Client: What is the target, and where does the binder sit on it?

Consultant: The target is the pyocin activator protein PrtN. The site is a patch of helices and adjoining loops, with both hydrophobic and polar side chains. These structures and outcomes are all computed, with no laboratory measurement behind them.

Client: My starting point is a 90-residue minibinder.

The target sequence is: MPNRMTVDEAARLMGCSSETVRLALIKEVLPFGFAVKRKSKYTFVIFRKKFEEFTGIDSCKRKEKND

The starting binder is: SEYNPEDEARKQKRRAFIREGFRLFRELLEAEQAGTPAGAAKAKEVKREMAALKRRMEKHLANSPPSEQTRKARRAAQNMVQLLERLIAQ

Co-folded model of the target and the binder:
């Protein structure tokens, strides 16, 4: 598994919008990643192990199946 | 460390609390970004909802014994309680 996650992946696992995750990272209220502003644009970095520690979610699982 | 169906239900409840916490964070940010008296009033309302969620989560955690099956979900709920407290205080 990669040591980084996308915002979209984290949002899906958390059950919230990607915009919520971005804003939370910009506001620096989440310990599992950060936002870097370059001129007019943000870049987001999320660390998989820190995400799992904070949220309690196993990020290595496939999307949950019904069976 | 034994499997317990009640512990599985507690785990799912904690995940739902966490999702609700992030929804309220987004609502707070949107209300504050409006820059209007109505937005400021909405932000205060959202902070009251955050405080209510925090109290519900604290009660749930106090009524739930620790277990290995739920250790990660318990930690995550505790992390969300701390986050809500920070957001309310700002």
């Amino acid at each position: 598994m990669p040591n980084r996650m996308t915002v979209d992946e984290a949002a899906r696992l958390m059950g919230c919008s990607s915009e919520t995750v971005r804003l939370a990272l910009i506001k620096e209220v989440l310990p599992f990643g950060f936002a870097v502003k370059r001129k007019s644009k943000y870049t987001f970095v999320i660390f998989r192990k820190k995400f799992e520690e904070f949220t309690g979610i196993d990020s290595c699982k496939r999307k949950e199946k019904n069976d | 460390s034994e499997y317990n169906p009640e512990d599985e239900a507690r785990k799912q409840k904690r995940r739902a609390f966490i999702r609700e916490g992030f929804r309220l964070f987004r609502e707070l940010l949107e209300a504050e970004q409006a820059g209007t008296p109505a937005g400021a009033a909405k932000a205060k309302e959202v902070k009251r909802e955050m405080a209510a969620l925090k109290r519900r989560m604290e009660k749930h955690l106090a009524n739930s014994p620790p277990s290995e099956q739920t250790r990660k979900a318990r930690r995550a709920a505790q992390n969300m309680v701390q986050l809500l407290e920070r957001l309310i205080a700002q």

How do they meet?

Consultant: The binder uses its first and third helices. On helix 1, F22 rests against the target's M14, T20 and L30, and F25 against its L23, A24, K27 and V29. Binder R26 hydrogen-bonds to target S17 and lies along E19 and T20, while binder L29 meets target L23. On helix 3, A76 sits against target T55, N79 hydrogen-bonds to the backbone of target F54, and L83 and L87 both lean on target V29.

Client: Does R19K give the target a stronger partner than the starting design?

Consultant: No, it is predicted to give an equivalent one. On helix 1, R19 only grazes the target's M14 and G15, and lysine grazes just M14. The substitution keeps a long, positively charged side chain at the margin of the interface, which probably explains why little changes. The starting design remains the parent, the design on which the next mutant is built.

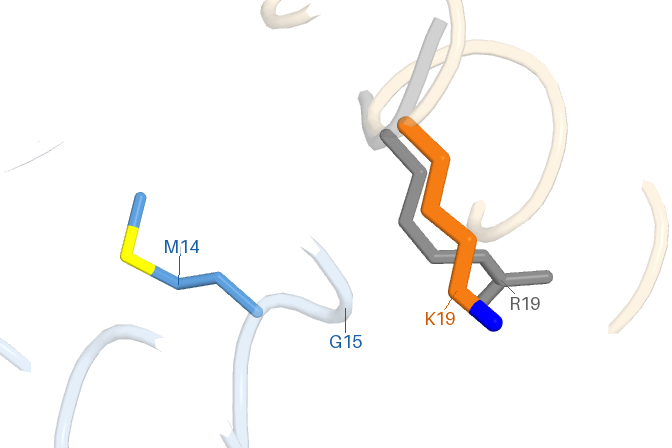
R19K beside target M14 and G15, with the old side chain in gray, the new one in orange and target residues in blue. These views use one predicted model apiece and draw its polar contacts as dashes; the text counts only contacts that most of the models share.

Client: I'm planning to introduce F25L. What happens to binding?

Consultant: Predicted binding increases by a large margin. The phenylalanine on helix 1 presses against target L23, A24, K27 and V29, whereas leucine only brushes A24, V29 and L30. Lighter contact does not by itself explain a gain. One possibility is that the rigid ring is too bulky here, and a smaller hydrophobic side chain lets the surrounding interface settle more comfortably. The F25L mutant becomes the parent.

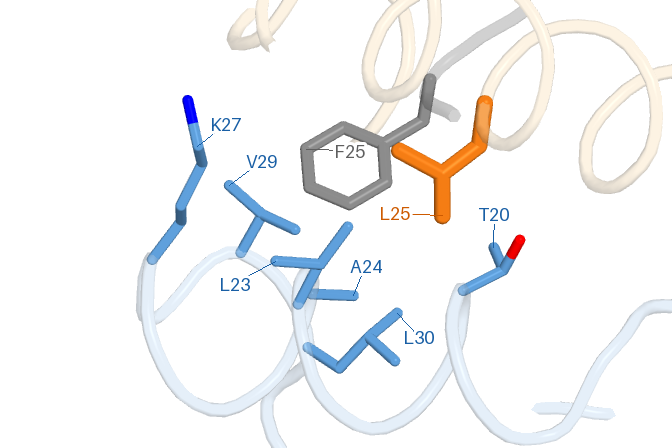
F25L with target T20, L23, A24, K27, V29 and L30.

Client: I'm deciding whether to order the A76G mutant. Does it bind better or worse than the parent?

Consultant: Worse; modelled binding drops. Alanine on helix 3 rests against target T55, while glycine makes only glancing contact with F54, T55 and G56. Removing the methyl group probably costs a small but useful piece of packing, and glycine's flexibility may also loosen the helix. The parent keeps A76.

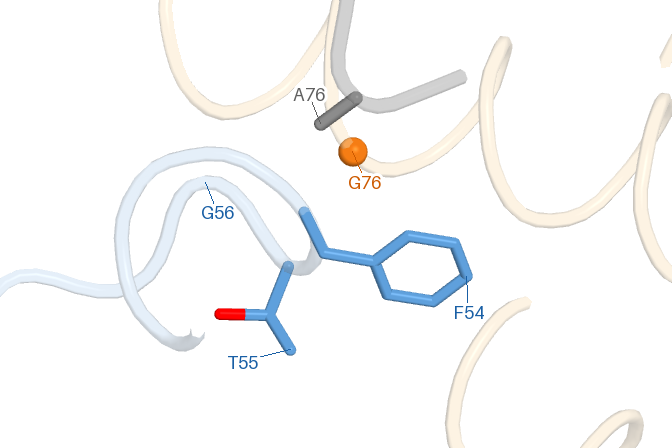
A76G with target F54, T55 and G56.

Client: Which better describes R26Y: a stronger binder than the parent, or a weaker one?

Consultant: A weaker one, by prediction. In the parent, R26 on helix 1 lies against target T20. Tyrosine spreads across E19, T20 and L23, so it touches more of the target without benefit. A stiff aromatic ring may be a poor match for this partly polar surface. The substitution is left behind.

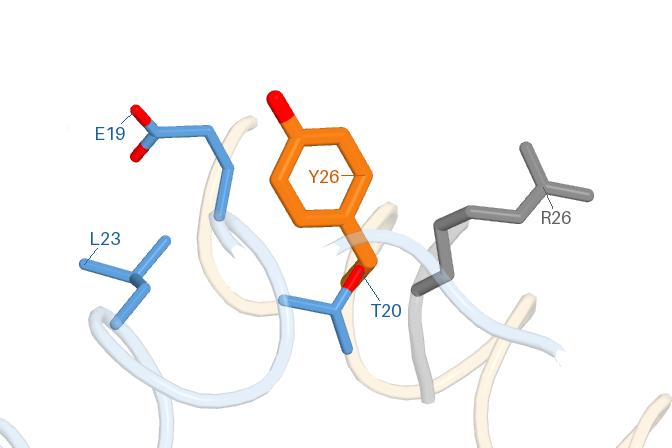
R26Y with target E19, T20 and L23.

Client: Sort N79W into one of three bins: stronger binder, weaker binder, or no change.

Consultant: Weaker binder, and the computed loss is large. N79 on helix 3 nestles against target F54 and, in the parent, hydrogen-bonds to the backbone of E53 and F54. The tryptophan mutant cannot be placed reliably on the target, so its contacts are unknown. A small amide suits exposed backbone, and a bulky indole probably cannot reproduce those bonds in the same space. N79 stays.

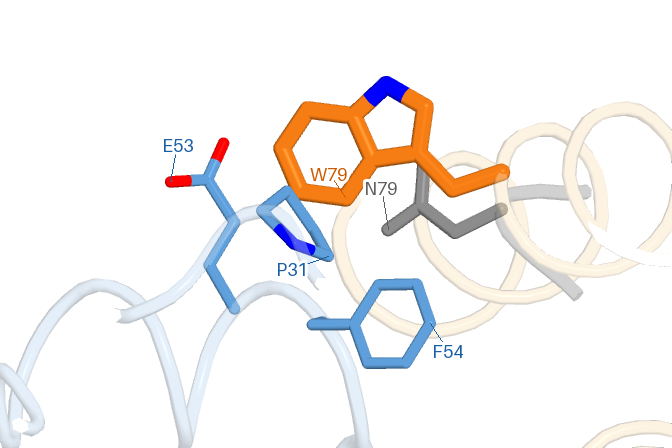
N79W with target P31, E53 and F54.

Client: Does K72H tend to improve or spoil binding?

Consultant: It seems to do neither in the predictions. K72 on helix 3 just skims target D67, and histidine has no lasting contact with the target. Elsewhere, binder R15 comes near the similarly charged target K65, with no evident net cost. The lysine appears to contribute little, and the parent is unchanged.

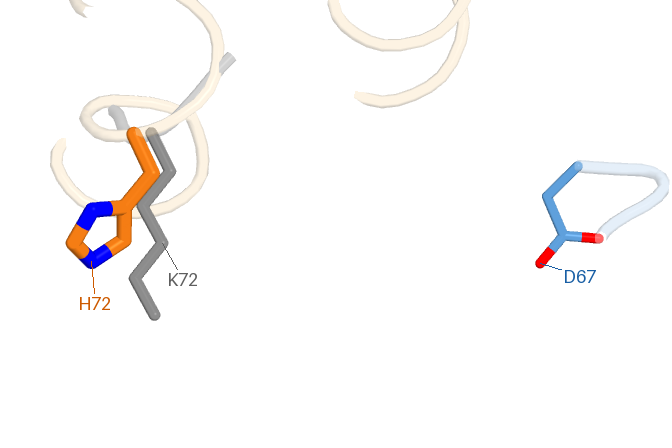
K72H with target D67.

Client: Would L83V give the target a stronger partner than the parent?

Consultant: No, a much weaker one is predicted. Leucine and valine at this helix 3 position both sit against target F54, so the differences show up elsewhere. Binder F22 gains contact with target L30, but binder L29 loses its packing against target A24, and binder N79 loses its hydrogen bond to the backbone of target E53. The shorter, beta-branched valine may shift how both helices sit on the target. The parent retains L83.

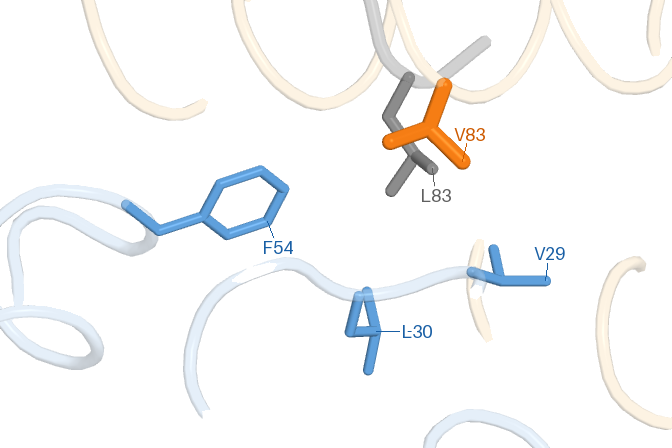
L83V with target V29, L30 and F54.

Client: If I introduce A76D, what happens to binding?

Consultant: Binding is expected to decrease sharply. Alanine fits against target T55, but the aspartate mutant yields no trustworthy bound arrangement from which to read contacts. Aspartate holds its charge close to the backbone, where shedding water in a close interface would be costly, and it is also a poorer helix former. Either could contribute. A76D is not carried forward.

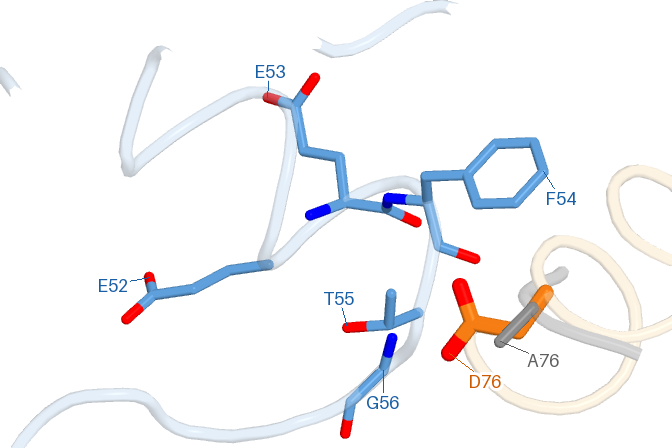
A76D laid onto the parent's pose, with target E52, E53, F54, T55 and G56.

Client: I'm considering ordering R26Q. Does it bind better or worse than the parent?

Consultant: Better; predicted binding improves greatly. Where arginine rests on target T20 alone, glutamine rests on C16 and T20 and hydrogen-bonds to the backbone of S17. Its shorter, neutral side chain seems to put an amide at a suitable distance from this target loop, pairing close packing with a directional bond. The parent now carries F25L/R26Q.

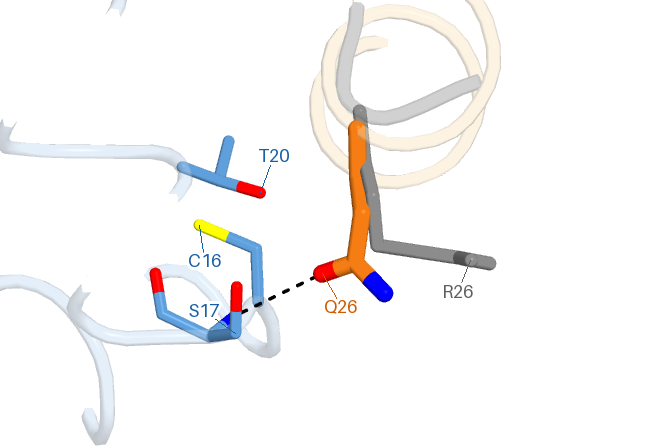
R26Q with target C16, S17 and T20.

Client: Is the A76M mutant a stronger binder than this parent, or a weaker one?

Consultant: A weaker one, as modelled. Methionine keeps alanine's contact with target T55 and extends to G56, and binder Q26 gains a hydrogen bond to target T20. Those additions do not account for the decline. With glycine and aspartate also doing worse, I infer that this spot suits a small nonpolar side chain, and that methionine is too long. Alanine stays.

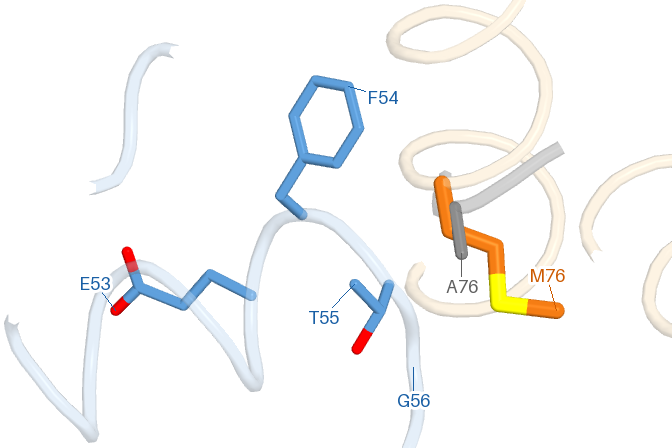
A76M with target E53, F54, T55 and G56.

Client: Where does L87Q belong: stronger binder, weaker binder, or no change?

Consultant: No change is predicted. Near the end of helix 3, glutamine leans on target V29 as leucine does. Binder L25 also settles against V29, and binder Q26 picks up hydrogen bonds to target S17 and T20, without a net gain. The position apparently accepts a polar side chain, perhaps because glutamine's methylene groups supply enough packing. The parent keeps L87.

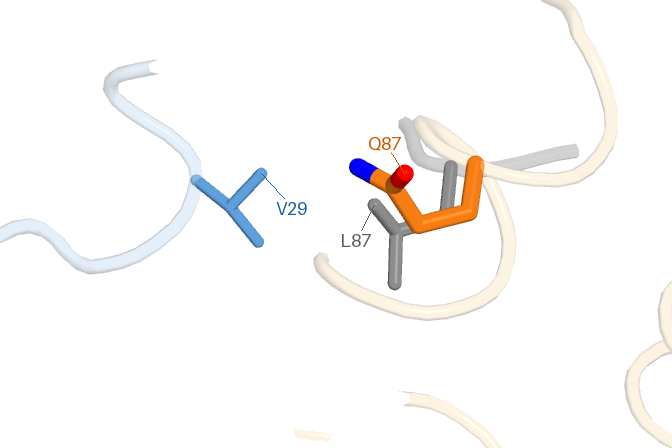
L87Q with target V29.

Client: Is the A76E substitution likely to improve binding or spoil it?

Consultant: It tends to spoil it in the predictions. Glutamate reaches target G56 as well as the T55 that alanine contacts. The loss is milder than with aspartate, though the parents differ, possibly because a longer chain carries its charge toward water and suits a helix better. Uncharged methionine loses too, so charge is unlikely to be the whole explanation. A76 remains.

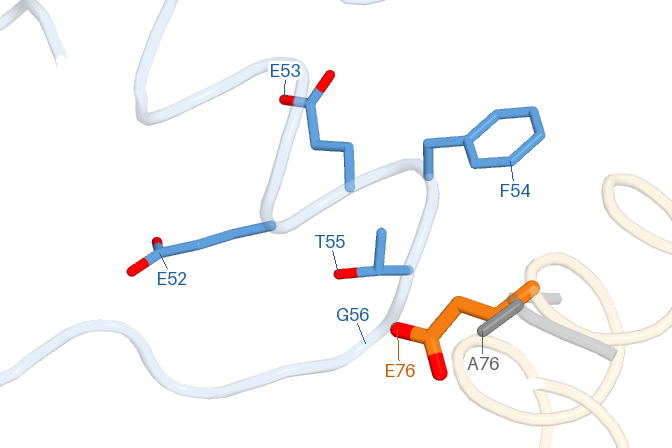
A76E with target E52, E53, F54, T55 and G56.

Client: Does I18W make a stronger partner for the target than the parent?

Consultant: No, the computed result is a far weaker one. I18 on helix 1 only brushes target T55, while tryptophan presses against T55 and I57, and binder Q26 gains a hydrogen bond to target T20. The added contacts give no direct reason for the loss. The large ring may crowd the region around target T55, where binder A76 also sits. The substitution is dropped.

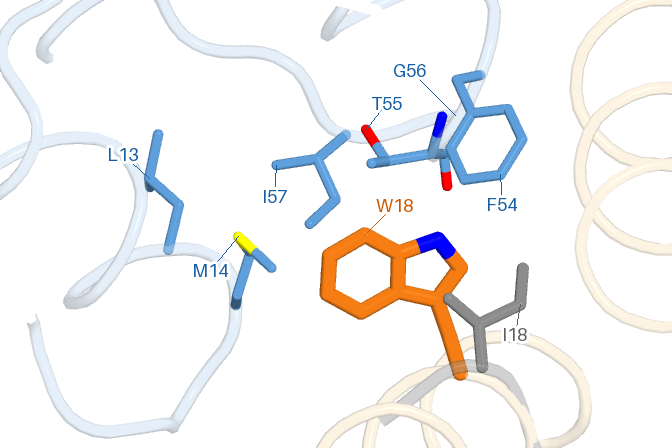
I18W with target L13, M14, F54, T55, G56 and I57.

Client: Suppose I introduce Q26W. What happens to binding?

Consultant: Modelled binding decreases steeply. Tryptophan lies on target E19 and T20, giving up glutamine's contact with C16 and its hydrogen bond to the S17 backbone. Together with the tyrosine result, this suggests that aromatic bulk is a poor replacement for a polar group that fits the loop. Q26 stays in the parent.

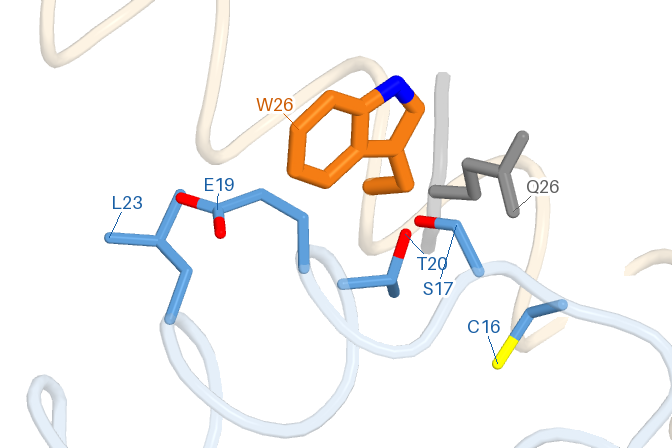
Q26W with target C16, S17, E19, T20 and L23.

Client: Before I order I18D, does it bind better or worse than the parent?

Consultant: Neither; it is predicted to be about the same. Aspartate, like isoleucine, makes only faint contact with target T55. Since a charge is tolerated and tryptophan is not, size seems to matter more here than hydrophobicity. The parent keeps I18.

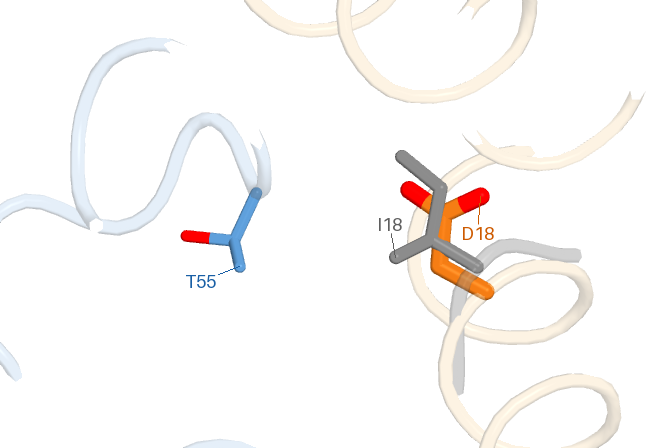
I18D with target T55.

Client: Which describes Y3F: a stronger binder than the parent, or a weaker one?

Consultant: Neither; it is expected to bind equivalently. The position lies in a loop near the binder's N-terminus, where neither tyrosine nor phenylalanine keeps contact with the target. Removing the hydroxyl presumably leaves the interface undisturbed, and Y3 is retained.

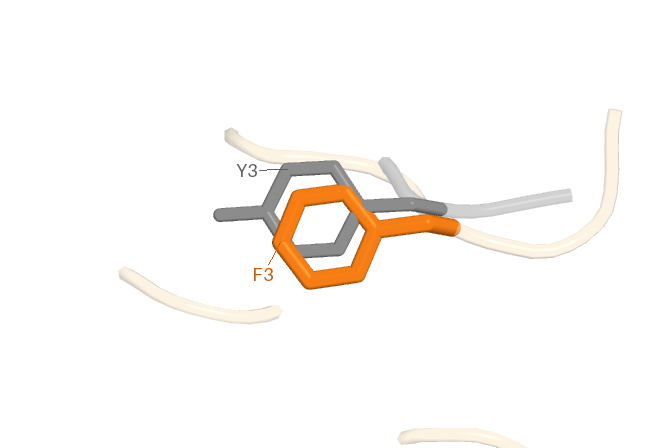
Y3F, with no target residue near enough to be drawn.

Client: Which design is best overall?

Consultant: The F25L/R26Q mutant, which is predicted to bind far better than the starting design and has a confidently modelled interface.

Its sequence is: SEYNPEDEARKQKRRAFIREGFRLLQELLEAEQAGTPAGAAKAKEVKREMAALKRRMEKHLANSPPSEQTRKARRAAQNMVQLLERLIAQ

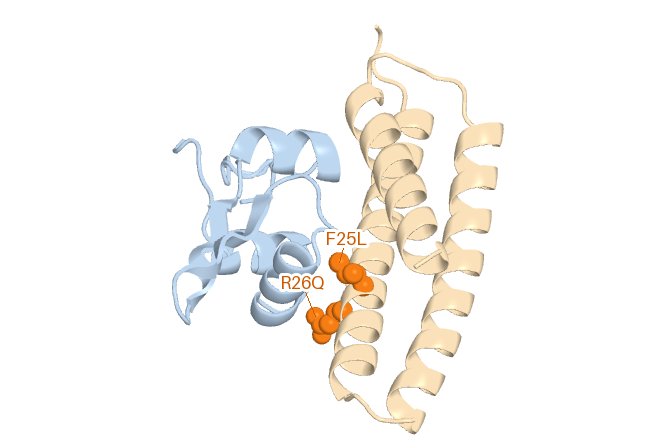
The whole final complex, with the target in pale blue, the binder in pale orange and the F25L/R26Q side chains as orange spheres.

Client: What does this target want from a binder?

Consultant: The predictions favor closely fitted hydrophobic packing, with amides that hydrogen-bond to the target's backbone. On binder helix 1, they favor leucine over phenylalanine at 25, and glutamine at 26 against target C16, S17 and T20. Binder F22 covers target M14, F54 and T55, binder L29 meets target L23, A24 and K27, and binder Q33 also meets L23, although no mutant tests these three positions.

On helix 3, they favor alanine at 76 against target T55, asparagine at 79 for the backbone of target E53 and F54, and leucine over valine at 83 against F54. Binder position 87 accepts leucine or glutamine beside target V29, and positions 3, 19 and 72 tolerate the substitutions tried.

They argue against tryptophan at binder positions 18, 26 and 79, tyrosine at 26, and glycine, methionine or an acidic residue at 76. Touching more of this target often goes with weaker predicted binding, so a side chain's fit is a better guide than its reach.